Editing a minibinder against the biofilm development protein YmgB/AriR

The target is a biofilm development YmgB/AriR family protein from Enterobacteriaceae.

Target sequence: MHSDYYNMVFGEKLANILYEANSQFFYERNVIEEAVNALFCEREIINNKNIIKKLMFFLSDVNHTKKDIVQSALNIIIDITSGDI

Starting binder: SFKEKLRDLLKELEEAAKRLSGKSKRDLEKVIATLKEVLRETGIEVSTKNPKRVVYASIQLDAIALFEIRNQ

All structures and outcomes here are computed rather than measured, with each effect drawn from a comparison of predicted interfaces.

1. What does R53W+L61I do to the starting binder, our first baseline? In binder helix 3, Arg53 rests against target Ile80, and Leu61 against target Tyr6 and Phe10. Result: The pair is predicted to weaken binding sharply and is dropped. No reliable bound arrangement emerges, and neither edit can be blamed alone.

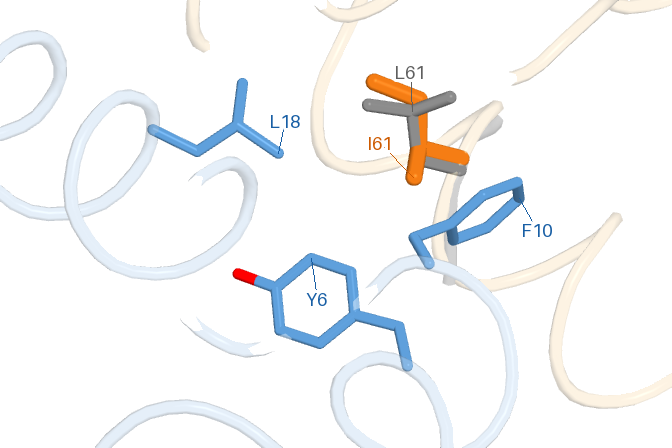
L61I beside target Tyr6, Phe10 and Leu18, with the old side chain gray, the new one orange and target residues blue. In every panel, a dashed line is a polar contact in that particular model; the text goes by what most predictions agree on, which may be fewer bonds.

2. How does L9K fare? Leu9, in binder helix 1, lies against target Leu14, Ile17 and Leu18. Result: It is predicted to be very harmful, so leucine stays. The binder can no longer be placed with confidence, plausibly because burying a charge among hydrophobic side chains is costly.

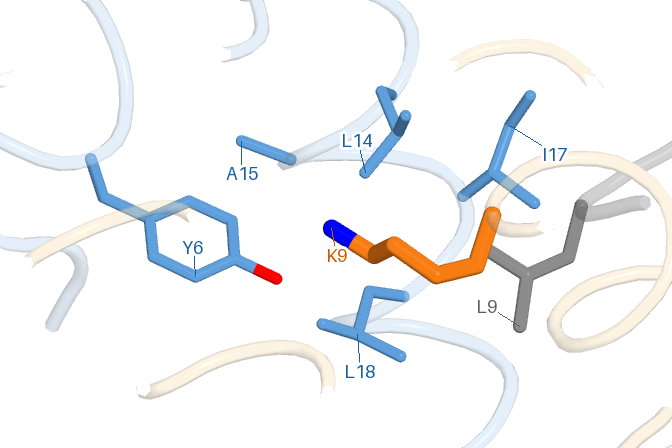
L9K, laid onto the baseline pose, with target Tyr6, Leu14, Ala15, Ile17 and Leu18.

3. What follows from V54Q? Val54, in binder helix 3, only grazes target Leu18, Ala21 and Asn22. Result: Predicted binding is much weaker, and the baseline stands. There is no dependable complex to inspect, but a longer, polar side chain may fit poorly near the target's Leu18.

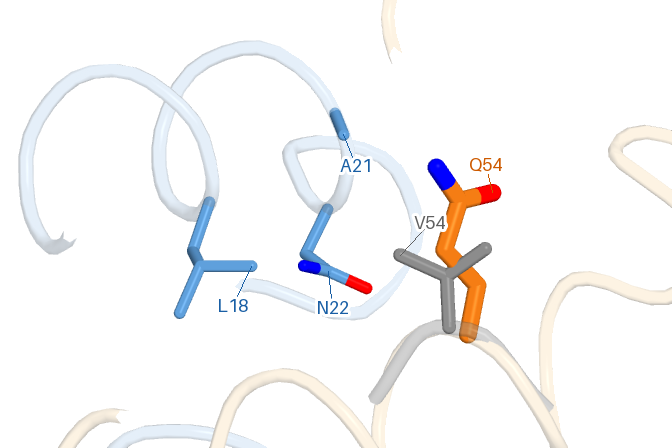
V54Q with target Leu18, Ala21 and Asn22.

4. What about L61W? A large aromatic side chain replaces the binder leucine touching target Tyr6 and Phe10. Result: The edit is predicted to weaken binding greatly and is discarded. The binder's placement becomes uncertain, perhaps because tryptophan needs more room than this site offers.

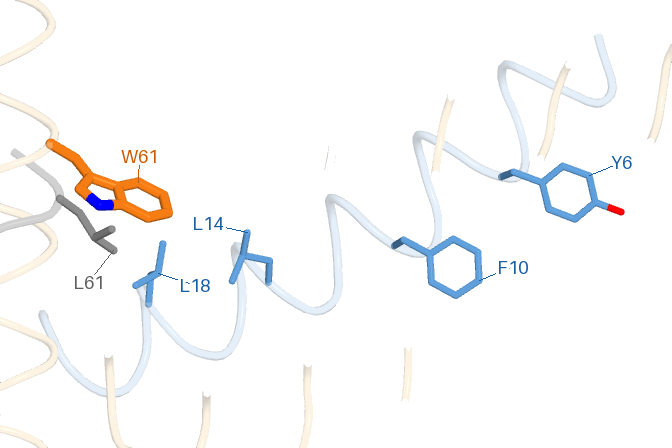
L61W with target Tyr6, Phe10, Leu14 and Leu18.

5. How does I59W affect the interface? Ile59, in binder helix 3, sits against target Arg29 and Ile32. Result: A large loss of binding is predicted, so isoleucine remains. No trustworthy pose is found; the extra bulk may keep the helix from seating.

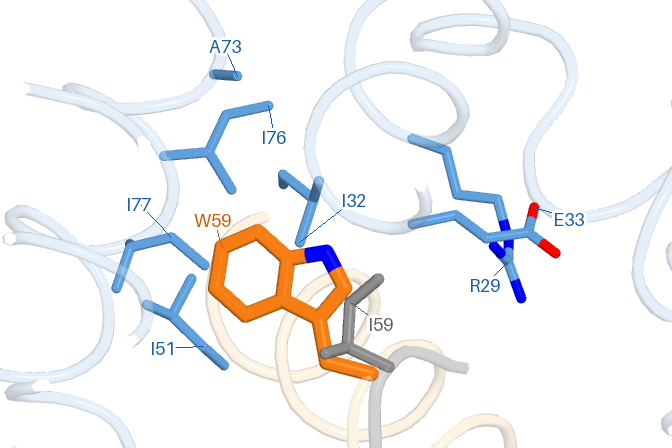
I59W, laid onto the baseline pose, among target residues including Arg29, Ile32 and Glu33.

6. What happens with Y56E? Tyr56, in binder helix 3, hydrogen-bonds to target Asn48 and leans on target Ile77 and Ile80. Result: The edit is predicted to strengthen binding greatly and enters the baseline. Glutamate keeps the hydrogen bond and the Ile80 contact. The whole binder shifts, bringing its Phe2 onto target Ile17 and Ala21. Since glutamate itself touches less than tyrosine does, the gain may come from this repositioning.

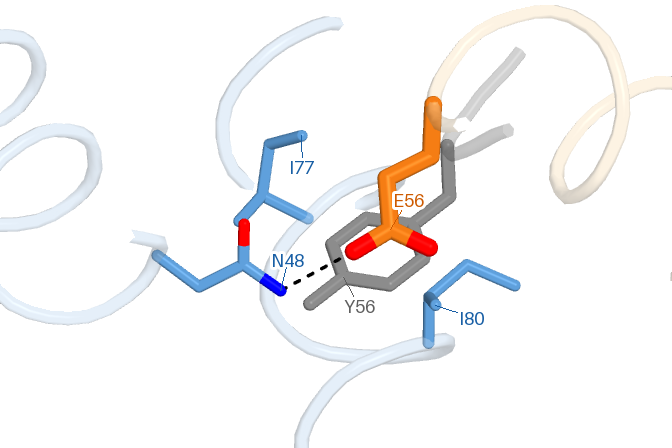
Y56E with target Asn48, Ile77 and Ile80.

7. What is the effect of L20A+I64T? In the shifted baseline, binder loop residue Leu20 touches target Tyr5 and Tyr6, and Ile64 in binder helix 3 also meets Tyr6. Result: Together the edits are predicted to be very harmful, and neither is kept. Ala20 only brushes Tyr6, Thr64 has no lasting contact, and the pose moves. Lost hydrophobic cover around that tyrosine is a likely cause.

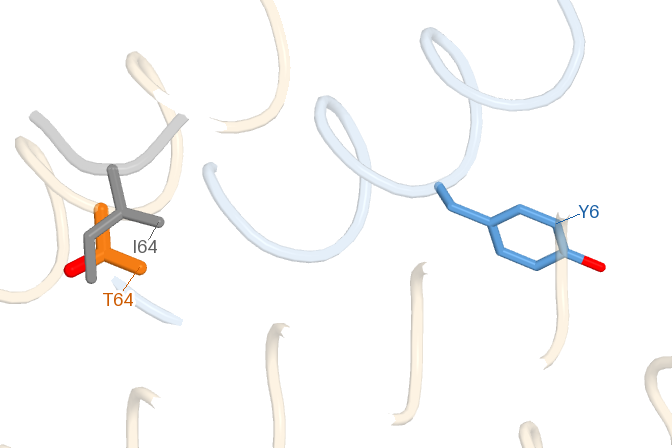
I64T with target Tyr6.

8. How does A65W+R70W fare? In binder helix 3, Ala65 touches target Tyr6 and Met8. Binder Arg70 hydrogen-bonds to the backbone of target Phe40 and lies against both that residue and the like-charged Arg43. Result: Predicted binding falls steeply, leaving the baseline unchanged. Trp65 meets target Phe10 instead, while Trp70 keeps both neighbours but loses the hydrogen bond. That loss or crowding at position 65 could outweigh any relief from charge repulsion.

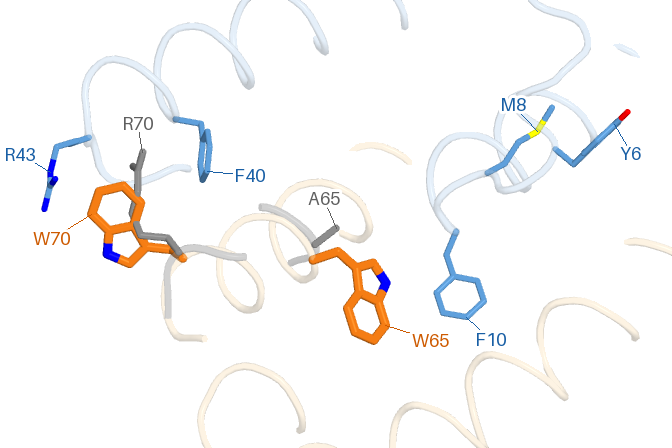
A65W+R70W with target Tyr6, Met8, Phe10, Phe40 and Arg43.

9. What does I44D+P51M do? Binder loop residue Ile44 has no lasting target contact, and Pro51 in binder helix 3 touches target Phe25. Result: The pair is predicted to be helpful, and both edits are carried forward. Asp44 likewise makes no lasting contact, but Met51 reaches target Leu18, Ala21 and Asn22 as well as Phe25. A flexible hydrophobic chain plausibly fills this surface better, although the round does not separate the edits.

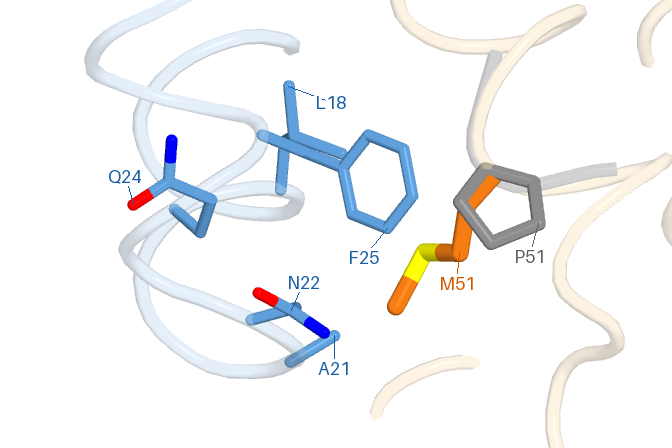
P51M with target Leu18, Ala21, Asn22, Gln24 and Phe25.

10. What comes of M51F+V54F? Binder Met51 spans target Leu18, Ala21, Asn22 and Phe25, while binder Val54 now touches target Leu14 and Leu18. Result: This combination is predicted to weaken binding severely and is set aside. Phe51 trades Ala21 for target Tyr19 and Gln24, Phe54 loses Leu14, and binder Val55 parts from Leu18 and Phe25. Two rigid rings may prop the helix away from the target.

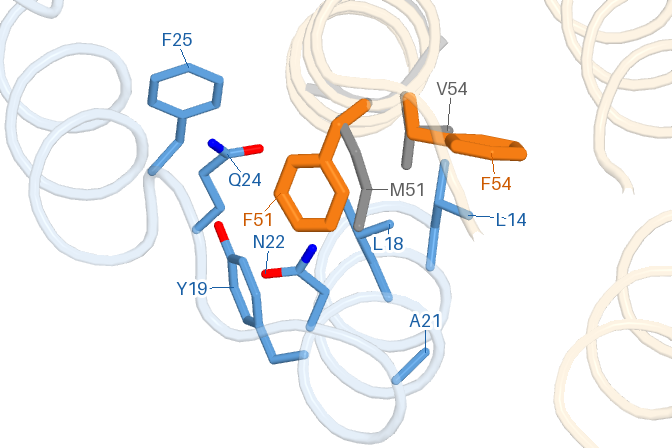
M51F+V54F among target residues including Leu14, Leu18, Tyr19 and Phe25.

11. What happens when E56Y restores the original residue? Binder Glu56 hydrogen-bonds to target Asn48 and touches target Ile80. Result: The reversal is predicted to strengthen binding and joins the baseline. Tyrosine retains those contacts and again presses against target Asn48 and Ile77, while binder Thr48 and Lys52 pick up target Phe25. Read alongside round 6, this suggests that the preferred residue depends on the pose and the surrounding sequence, which now includes Asp44 and Met51 in the binder.

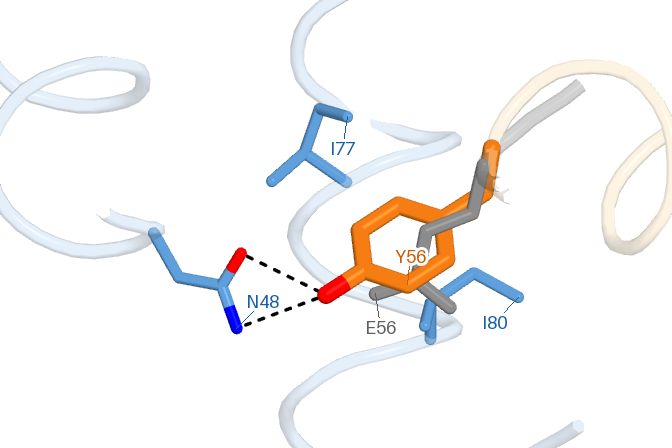
E56Y with target Asn48, Ile77 and Ile80.

12. How does A63K compare? Ala63, in binder helix 3, just skims target Ile46. Result: It is predicted to be harmless but no better, so alanine stays. Lysine lies against Ile46 and hydrogen-bonds to its backbone. The cost of ordering a long side chain, or the reshuffled contacts around target Tyr5 and Tyr6, may cancel that gain.

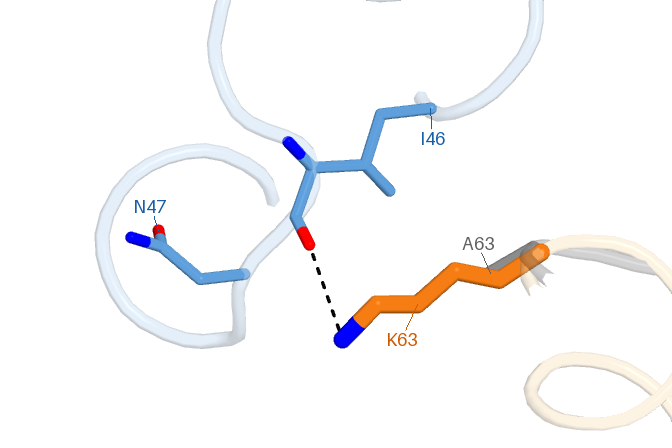
A63K with target Ile46 and Asn47.

13. What about L13S+L66M? Leu13 in binder helix 1 touches target Phe10, and Leu66 in binder helix 3 touches target Phe40 and Ile46. Result: Predicted binding is essentially unchanged, and the pair is not adopted. Ser13 hardly reaches Phe10, while Met66 adds target Val36 to the existing contacts. The edits may offset each other, or each may matter little.

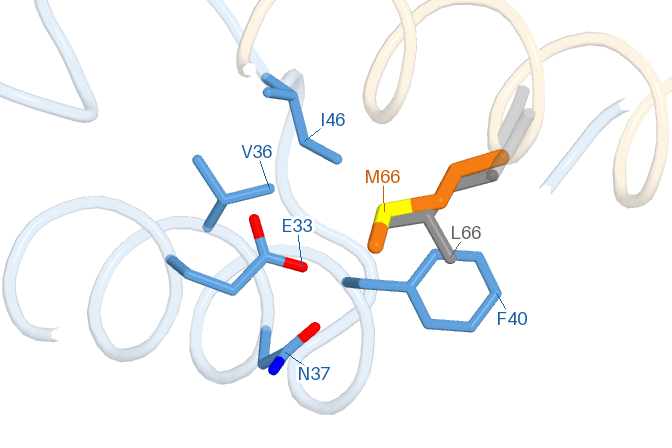
L66M among target residues including Val36, Phe40 and Ile46.

14. What does R19T+R53L change? Arg19 in binder helix 1 rests on target Tyr5, and binder Arg53 on target Ile80. Result: The edits are predicted to be neutral together, and the baseline holds. Both replacements keep the same partners, suggesting that neither contact depends on a positive charge.

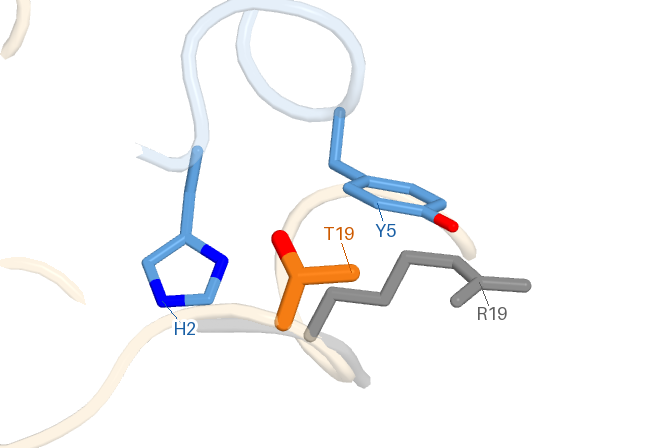
R19T with target His2 and Tyr5.

15. How does K52F fare? Lys52, in binder helix 3, forms a salt bridge with target Asp79 and touches target Phe25, Ile76 and Ile85. Result: Binding is predicted to be far weaker, so lysine is retained. The ring gains target Ile32, Ile77 and Ile80 but gives up Ile85 and the salt bridge. Extra hydrophobic contact apparently cannot replace the charge pair.

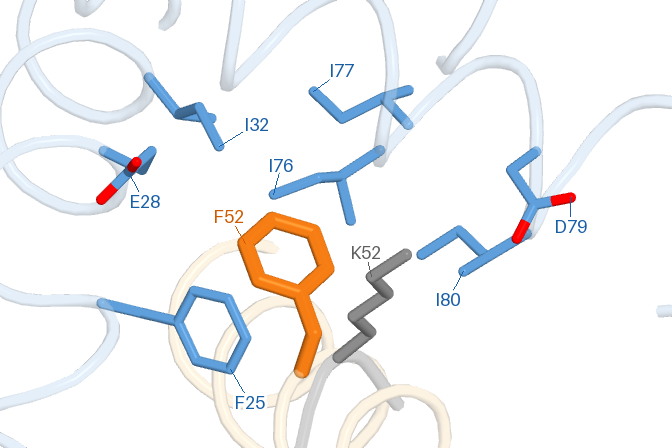
K52F among target residues including Phe25, Ile76, Asp79 and Ile80.

16. What is the effect of L61F? Binder Leu61 now sits against target Phe10, Gly11 and Leu14, and its backbone hydrogen-bonds to target Tyr6. Result: The edit is predicted to be harmful and is left out. Of those contacts, phenylalanine keeps only Phe10. As with tryptophan in round 4, an aromatic ring seems to fit less well than leucine.

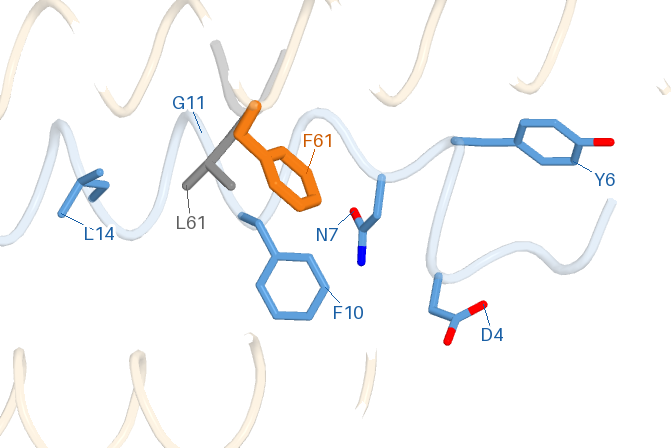
L61F among target residues including Tyr6, Phe10, Gly11 and Leu14.

The best design overall is the baseline from round 11, which is predicted to bind far more strongly than the starting binder and has a confidently modelled interface. Because position 56 returns to tyrosine, its net change is just I44D+P51M.

Final binder: SFKEKLRDLLKELEEAAKRLSGKSKRDLEKVIATLKEVLRETGDEVSTKNMKRVVYASIQLDAIALFEIRNQ

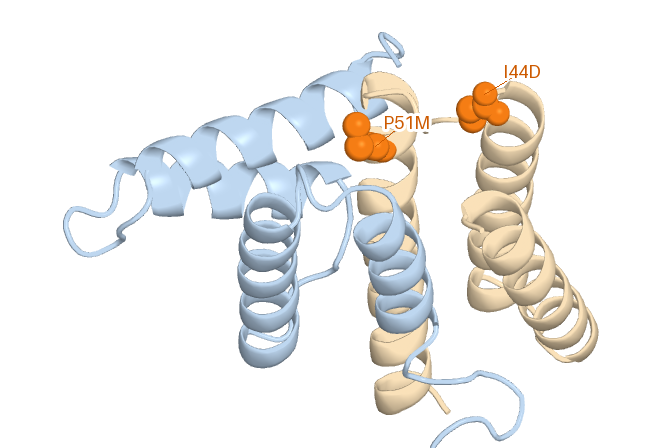
The final complex, with the target pale blue, the binder pale orange and the side chains changed by I44D+P51M as orange spheres.

The predictions favor a binder whose helix 3 carries most of the interface through closely fitted, nonaromatic hydrophobic side chains. These include Met51 against target Leu18 and Phe25 (introduced together with Asp44), Val54 against target Leu14 and Leu18, Ile59 against target Ile32, and Leu61 against target Phe10 and Leu14. They also favor binder Leu9 beside target Leu14 and Ile17, and the binder pair Leu20 and Ile64 covering target Tyr6.

Among polar contacts, the favored design keeps a positive charge at binder position 52 for target Asp79 and a hydrogen-bonding side chain at position 56 for target Asn48, with tyrosine preferred in the final setting. Binder Arg70's hydrogen bond to the backbone of target Phe40 may also help.

The predictions argue against lysine at binder position 9, glutamine at 54, shrinking 20 and 64 together, and aromatic rings at 52, 59 or 61. Paired aromatic replacements at 51 and 54, or at 65 and 70, are also disfavored. On this target, matching shape and charge appears to count for more than adding bulk.